Client: My target is a DUF4288 domain-containing protein from Rhizobiaceae: MQTAPTLTLYTYTTAANLGEARWNDRDRADQFFEDVESAKRDLLEVRDEIAEDDETGPTAICLERIETIPMTEAAILALLNDGVGAIVHRYEIIETIDVT

My starting binder is an antibody Fv: VH: QVQLQESGPGLVAPSQSLSITCTVSGFSLTSRTVNWVRQPPGKGLEWLGMIDNSGDTAYNSALKSRLSISKDNSKSQVFLKMNSLHTDDTARYYCARQEFFNLIYWGQGTTLTVSS VL: DIVLTQSPASLSASVGETVTITCRASGNLKIFLAWYQQKQGKSPQLLVYSAAFLEDGVPSRFSGSGSGTQYSLKINSLQPEDFGSYYCQHKEGLIFTFGGGTKLEIK

Here is the predicted structure of the unmutated complex.
């Protein structure tokens, strides 16, 4: 099989926003990170901002890892036309962080 | 480690109802979609339906009037209920965790026989 | 509604032979086709995802190909452990669809 690379990428979302539907919106912009440390640092900043808000908000934030399909031309077209979910092969929630 | 395990009554009479339980471990039902698939003896795989992390369901259109999928997140259990059983419902029933477009983690399946 | 038609429904082949199983779709699947192997008495296992890519642990003698409405699974140099059934699968929206299956018997 050809040697196009698979990618391991990291992101996060609130526990209430979990689910495959979030990935299928090709116009949705999520921030992705190439390493877990960068993603977690960004996540913790968001957590701290939410915890300082007196309003009710999300109670947990989930750190996520995805592994893509090989990034061929067909995969790039799928990403552009069908959204990030189209290129995901594996997905794991690697940590859940409480906002309290 | 991700595991799924089906359990059911084994033998049921025609016209009665079926309830099969899928017990999961190694992941939370609040974060994943679980699907049901059956396989009649000597035949192929037939998708029955799914329940997502929020509890929303979808069903095989040919069977929708007889199927109900529900779950109990706190017990890590997904339930398949089927009414008005017919001998053609004799099959091995599987639950499987969805990985976007694929079913990667499967239970061993449990056999249901519908016979008088 | 997408319909997947597999052929042949069954076939027999000898160890060391090469076989090809096909899956035809009633509509364009793009890359969204998978192949599963099911050994007798066991649960299905993913072999090929996104038309052409091997799941981890799958021997390199397996290969998937195709696009649009026609897809193939090729098994080079058949081994005794390849005996079993093979299914193609597509997901459209929330709905999973399987092909009718191909039973591979080793002579």
């Amino acid at each position: 099989m050809q040697t196009a690379p698979t990618l391991t990428l990291y992101t996060y979302t609130t526990a209430a926003n979990l689910g495959e539907a979030r990935w299928n919106d090709r116009d949705r912009a999520d921030q992705f990170f190439e390493d877990v440390e960068s993603a977690k640092r960004d996540l913790l900043e968001v957590r701290d901002e939410i915890a300082e808000d007196d309003e009710t908000g999300p109670t947990a934030i989930c750190l996520e890892r995805i592994e893509t399909i090989p990034m061929t031309e067909a995969a790039i077209l799928a990403l552009l036309n069908d959204g990030v979910g189209a290129i995901v092969h594996r997905y794991e929630i690697i940590e859940t962080i409480d906002v309290t | 480690q991700v595991q799924l395990q089906e359990s059911g009554p084994g033998l049921v009479a025609p016209s009665q109802s079926l309830s099969i339980t899928c017990t999961v471990s190694g992941f939370s039902l609040t974060s994943r979609t679980v699907n049901w698939v059956r396989q009649p003896p000597g035949k192929g795989l037939e998708w029955l339906g799914m329940i997502d992390n929020s509890g929303d369901t979808a069903y095989n259109s040919a069977l929708k009037s007889r199927l109900s999928i529900s779950k109990d997140n706190s017990k890590s259990q997904v339930f398949l209920k089927m009414n008005s059983l017919h001998t053609d419902d004799t099959a091995r029933y599987y639950c499987a965790r969805q990985e976007f477009f694929n079913l990667i983690y499967w239970g061993q399946g449990t056999t249901l026989t519908v016979s008088s | 509604d997408i319909v997947l038609t597999q052929s042949p429904a069954s076939l027999s082949a000898s160890v060391g032979e090469t076989v090809t199983i096909t899956c035809r779709a009633s509509g364009n699947l793009k890359i969204f086709l998978a192949w599963y192997q099911q050994k007798q008495g066991k649960s299905p296992q993913l072999l090929v995802y996104s038309a052409a890519f091997l799941e981890d642990g799958v021997p390199s003698r397996f290969s998937g190909s195709g696009s649009g409405t026609q897809y193939s699974l090729k098994i080079n140099s058949l081994q005794p452990e390849d005996f079993g059934s093979y299914y193609c699968q597509h997901k459209e929206g929330l709905i999973f669809t399987f092909g009718g299956g191909t039973k591979l018997e080793i002579k």

Where does it sit?

Consultant: The heavy chain meets the target around E20, W23 and G85, the light chain around I69, P70 and D82, and both reach the strand running from H89 to I93. Binder residues carry H: or L:, target residues have no prefix, and numbering is sequential along each chain. All structures and outcomes here, however plausible, are computed rather than measured.

Client: In which direction does the first trial, H:S31F+L:E55A, push binding?

Consultant: H:S31 grazes L18 and I93, while L:E55 hydrogen-bonds to H89 and forms a salt bridge with R90. Predicted binding goes sharply downward. No reliable pose emerges, so blaming the lost carboxylate is only an inference.

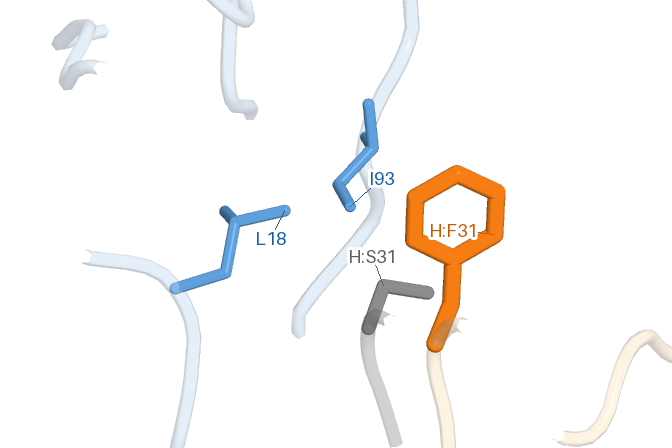
H:S31F near L18 and I93, with the old side chain gray, the new one orange and target residues blue. Dashes in these pictures mark polar contacts in a single prediction; a bond that most other predictions lack is treated as absent in the text.

Client: Does H:S31A+L:E55I leave affinity intact?

Consultant: The same contacts are at stake, and no, predicted affinity drops steeply. Again the pose is uncertain. Small and large residues at H:31 fare alike, which casts suspicion on losing L:E55.

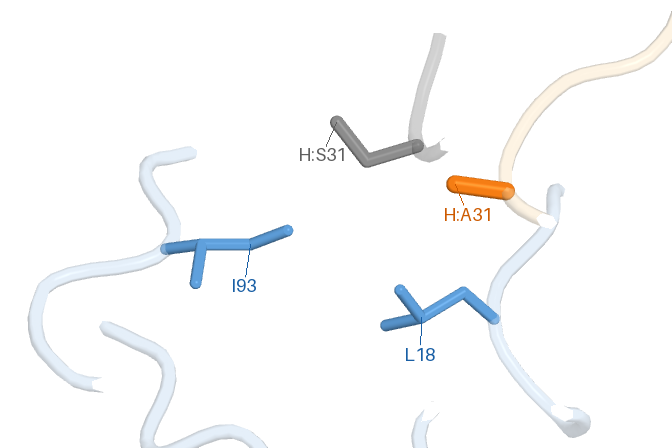
H:S31A beside target L18 and I93.

Client: Before I order H:S31Y+H:F101H, does it hurt binding?

Consultant: H:S31 offers little contact, and H:F101, in CDR-H3, rests against G85 and A86. The pair is predicted to help, and becomes the baseline. H:Y31 packs against L18 and I93, while H:H101 hydrogen-bonds to the backbone of G85 and A86. Either better hydrophobic coverage or the new polar bonds could be responsible.

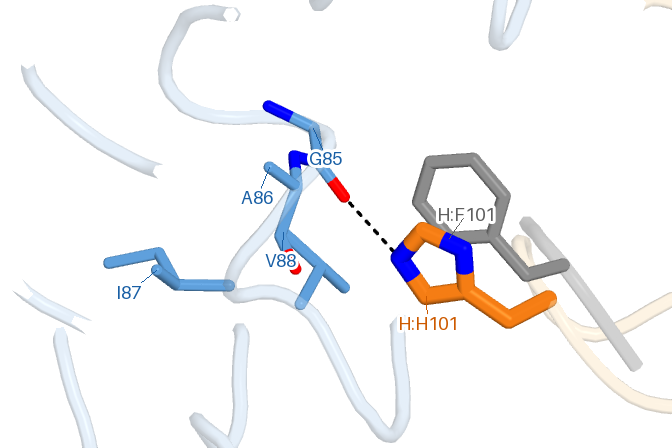
H:F101H with target G85, A86 and V88.

Client: What happens to binding with H:R32A+H:E99K+L:Y49L?

Consultant: H:R32 holds Y91 and pairs with E92, H:E99 bonds to the Y91 backbone, and framework residue L:Y49 covers I69, P70 and H89. Predicted binding falls a long way. The pose shifts, H:A32 loses contact, H:K99 hardly reaches the target and L:L49 keeps only H89. Any of these losses could matter.

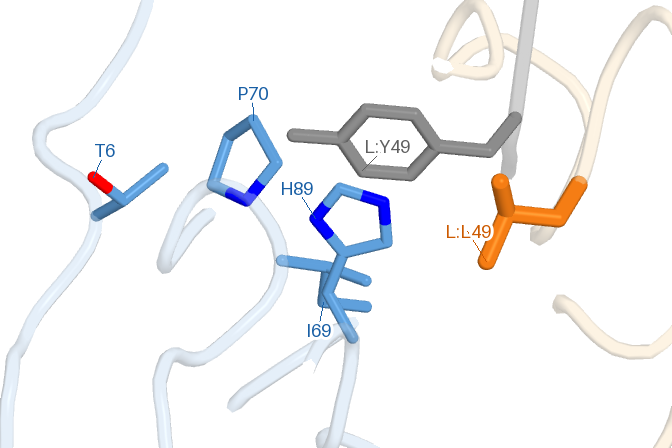
L:Y49L with target I69, P70 and H89.

Client: Is H:E99W+L:F32M+L:E55W expected to keep, gain or lose binding?

Consultant: H:E99 and L:E55 both engage the target strand, and L:F32 lies against A78 and A86. It is expected to lose heavily. There is no dependable pose to interpret, though the acid that pairs with R90 is gone once more.

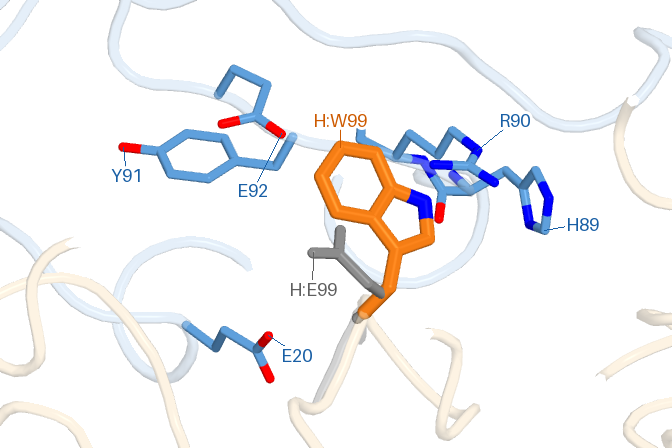
H:E99W, laid onto the baseline's pose, near target E20, R90, Y91 and E92.

Client: Which way does L:Y49S+L:E55A push binding?

Consultant: Both original residues meet H89, with the tyrosine also covering I69 and P70 and the glutamate pairing with R90. The prediction is strongly downward. L:S49 only brushes H89, and L:A55 makes no lasting contact. These side chains are probably too short to hold this patch.

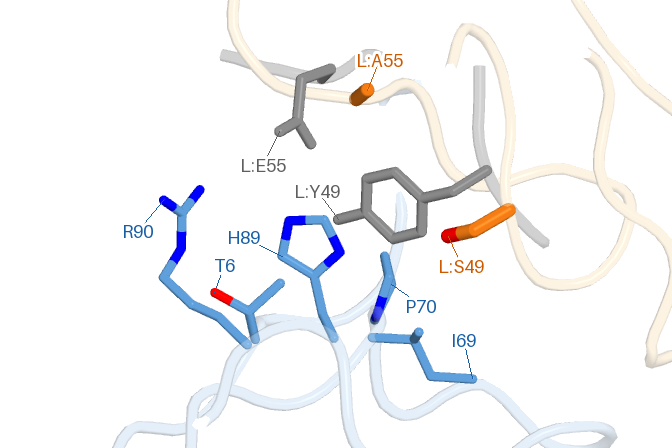
L:Y49S+L:E55A with target I69, P70, H89 and R90.

Client: Does affinity survive L:K30N+L:I31L?

Consultant: In CDR-L1, L:K30 forms a salt bridge with D82 and L:I31 touches A74. No, predicted affinity drops. Neutral L:N30 disengages and L:L31 scarcely reaches A74, so lost charge pairing, looser packing or both may be the cause.

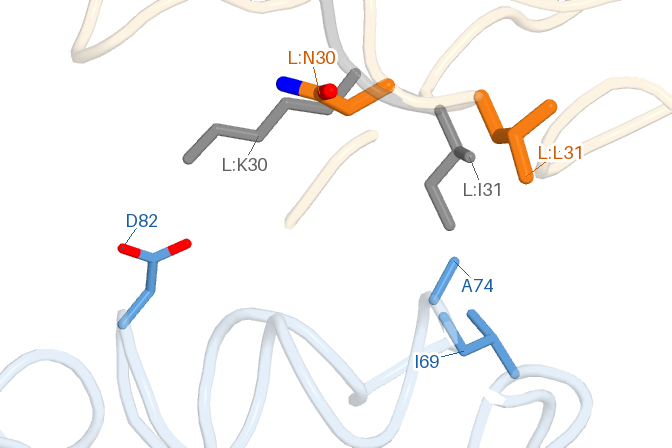
L:K30N+L:I31L with target A74 and D82.

Client: Before H:Y31N+L:F32H goes on the order sheet, does it hurt?

Consultant: H:Y31 lies on L18 and I93, and L:F32 on A78 and A86. No, it is predicted to be essentially neutral, and the baseline stays. H:N31 retains L18 and I93 and L:H32 retains A86, which apparently suffices here, even though H:R32 loses its salt bridge.

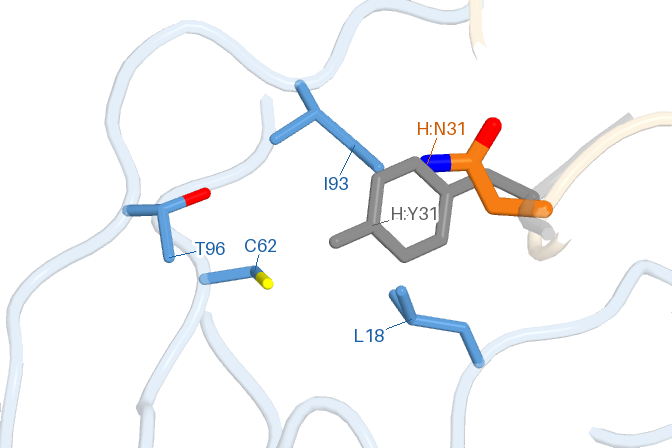
H:Y31N with target L18 and I93.

Client: What happens with H:F100V+L:F53N?

Consultant: H:F100 sits among E20, W23, G85, V88 and Y91, and L:F53 touches P70. Predicted binding goes up, making this the baseline. H:V100 keeps W23, V88, Y91 and its backbone hydrogen bond to E20, while L:N53 still meets P70. H:Y31 now reaches Y91 and hydrogen-bonds to E64. Perhaps the smaller valine lets the heavy chain settle differently, but neither mutation is isolated.

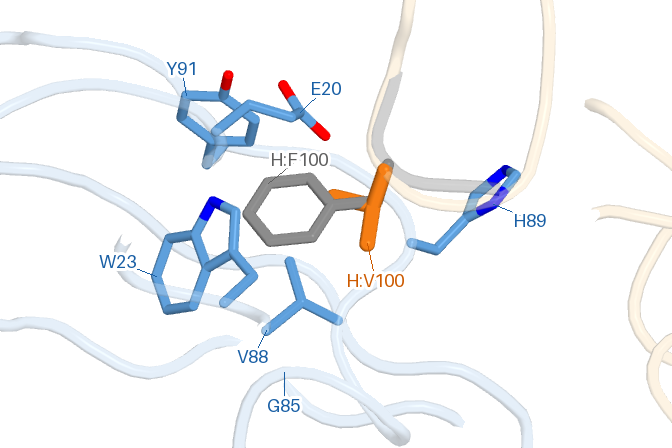
H:F100V among target E20, W23, V88 and Y91.

Client: Should I expect H:Y31K+H:N53S to keep, gain or lose binding?

Consultant: H:Y31 now packs broadly and bonds to E64 and the I93 backbone, while H:N53 bonds to the L18 backbone. Expect a large loss. H:K31 keeps only L18 and I93, H:S53 makes glancing contact, and the salt bridges from H:R32 and H:R97 to E92 disappear. A positive charge seems no substitute for the ring and hydroxyl.

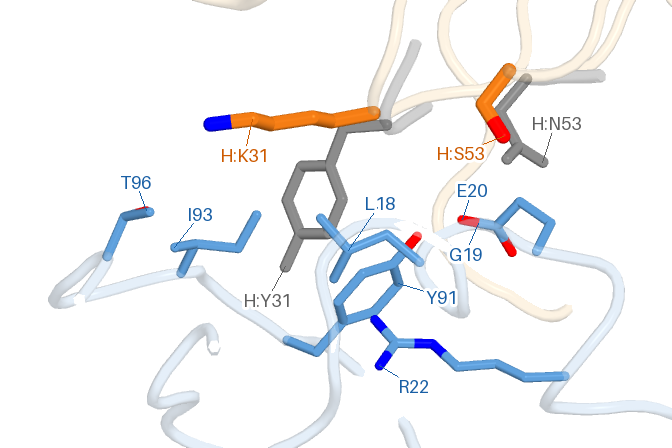
H:Y31K+H:N53S with target L18, G19, Y91 and I93.

Client: In which direction does H:R32I+L:Y49I+L:L94I move binding?

Consultant: H:R32 grips Y91 and E92, L:Y49 meets I69 and H89, and L:L94 skims N24. Computed binding moves far downward. H:I32 disengages, L:I49 keeps only H89, and L:I94 changes little. Isoleucine supplies neither arginine's polar bonds nor tyrosine's reach, which plausibly explains it.

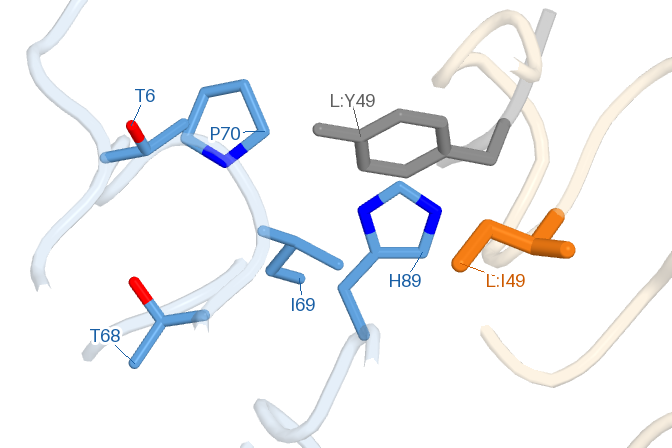
L:Y49I with target I69, P70 and H89.

Client: Does L:F32W+L:Y49H leave affinity intact?

Consultant: L:F32 currently touches I69, A78 and A86, and L:Y49 touches I69 and H89. Yes, predicted affinity is about the same, and the baseline stands. L:W32 keeps I69 and A86, and L:H49 keeps the tyrosine's partners, suggesting that other aromatic rings can serve at both positions.

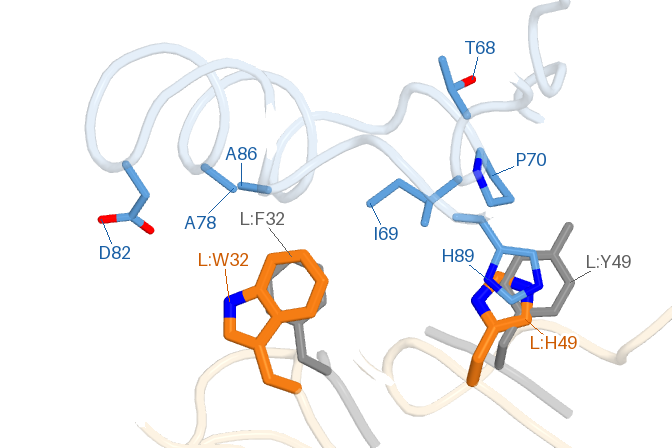
L:F32W+L:Y49H with target I69, A78, A86 and H89.

Client: Before I order H:N102E+H:I104F+L:N53F, does binding suffer?

Consultant: H:N102 grazes H89, H:I104 lies against R90, and L:N53 touches P70. No, predicted binding improves, and this becomes the baseline. The restored L:F53 spreads over I69, P70 and T72, H:F104 stays on R90, and H:E102 remains marginal. Wider packing and an aromatic ring beside arginine may both help, although H:H101 lets go of A86.

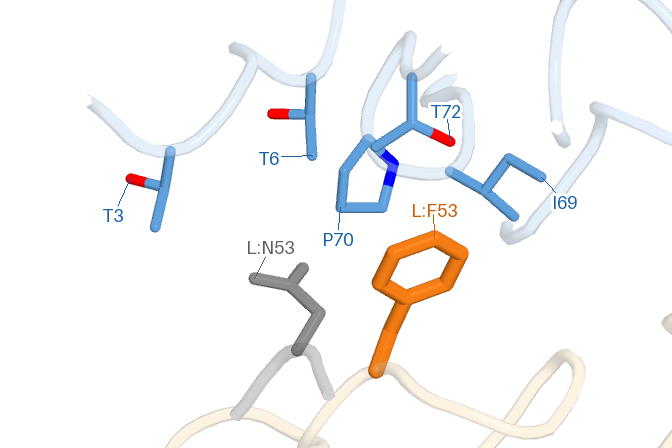
L:N53F with target I69, P70 and T72.

Client: What happens to binding with H:Y31N+H:R97K?

Consultant: H:Y31 spans L18, E64 and Y91 through I93, and H:R97 pairs with E92. Predicted binding goes down. H:N31 keeps just L18 and I93, and neither H:K97 nor H:R32 bridges to E92. The earlier baseline tolerates this asparagine, so the cost may come from the tyrosine's since expanded role, or from replacing H:R97.

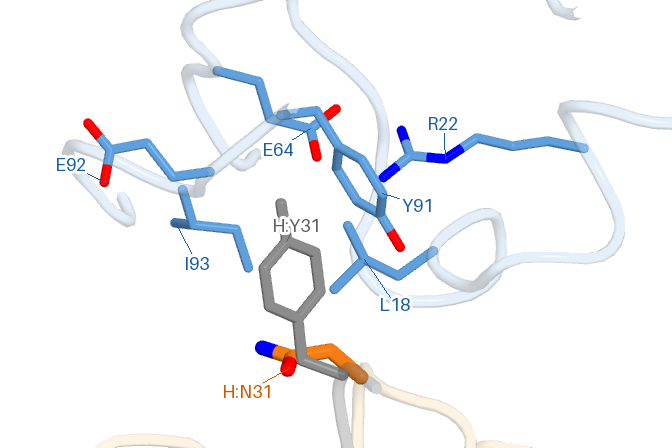
H:Y31N with target L18, E64, Y91 and I93.

Client: Would H:N53F+L:G93K keep, gain or lose binding?

Consultant: H:N53 now only skims L18 and G19, as L:G93 does N24. It is predicted to lose binding. H:F53 packs against A16, L18 and G19, and L:K93 stays peripheral, but H:Y31 leaves E64 and Y91. The added packing may displace something more valuable.

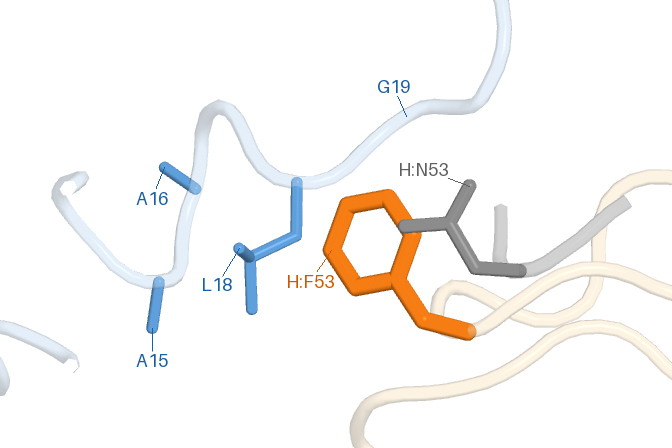
H:N53F with target A16, L18 and G19.

Client: Which way does H:R32S+H:Y105S push binding?

Consultant: H:R32 bonds to Y91 and E92, whereas H:Y105 just brushes R90. Downward, by prediction. Neither serine holds a contact, and H:Y31 again loses E64 and Y91. The arginine, having more to lose, is the likelier cause.

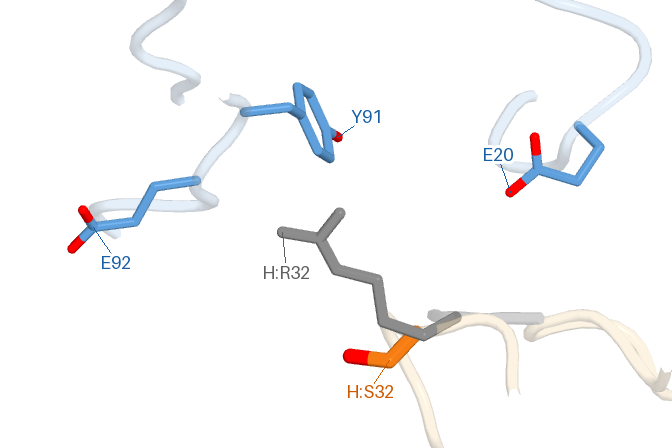
H:R32S with target E20, Y91 and E92.

Client: Does H:N53M+L:Y49N preserve affinity?

Consultant: H:N53 sits loosely by L18 and G19, and L:Y49 covers I69, P70 and H89. No, predicted affinity drops sharply. H:M53 packs against L18 and G19, and L:N49 hydrogen-bonds to H89 but gives up I69 and P70. H:Q98 and H:V100 also lose E20. The new contacts apparently cannot repay those losses.

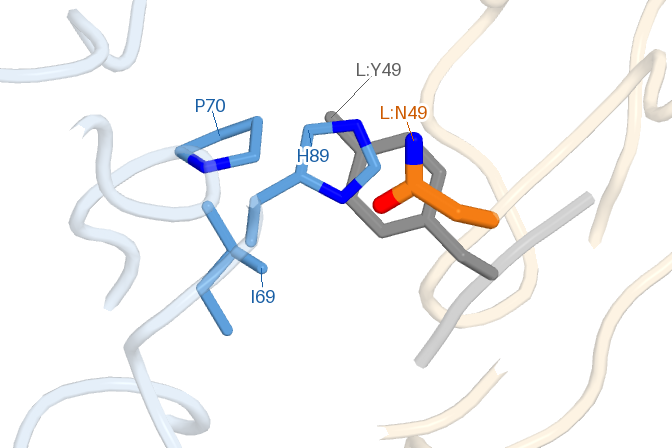
L:Y49N with target I69, P70 and H89.

Client: Which design comes out best overall?

Consultant: The one carrying H:S31Y+H:F100V+H:F101H+H:N102E+H:I104F, with L:F53 back as it began. It is predicted to bind far better than the start, with a confidently modelled interface. Its sequence is: VH: QVQLQESGPGLVAPSQSLSITCTVSGFSLTYRTVNWVRQPPGKGLEWLGMIDNSGDTAYNSALKSRLSISKDNSKSQVFLKMNSLHTDDTARYYCARQEVHELFYWGQGTTLTVSS VL: DIVLTQSPASLSASVGETVTITCRASGNLKIFLAWYQQKQGKSPQLLVYSAAFLEDGVPSRFSGSGSGTQYSLKINSLQPEDFGSYYCQHKEGLIFTFGGGTKLEIK

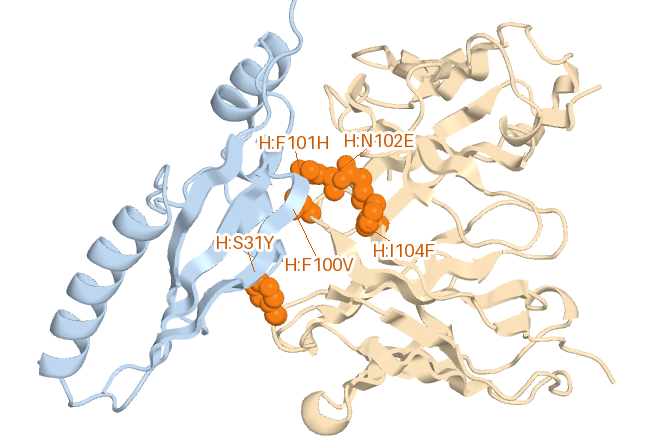
The whole final complex, with the target pale blue, the binder pale orange and side chains that differ from the start as orange spheres.

Client: So what does this target want from a binder?

Consultant: The mutations come in groups, so individual roles are inferred. The predictions favor complementary charges along the target strand: L:E55 facing H89 and R90, and arginines H:R32 and H:R97 facing E92. L:K30 does a similar job at D82.

Around those charges, they favor aromatic packing: H:Y31 across L18 and I93 with a hydrogen bond to E64, H:F104 on R90, a ring at L:32 against A86, and L:Y49 and L:F53 over I69 and P70. In CDR-H3, compact, hydrophobic H:V100 suits W23, V88 and Y91, while H:H101 offers a hydrogen bond to the G85 backbone.

They argue against removing the charge at L:55 or H:32, and against a nonaromatic residue at L:49, where only the histidine variant holds level. They also disfavor added bulk at H:53, where new packing comes with lost contacts elsewhere.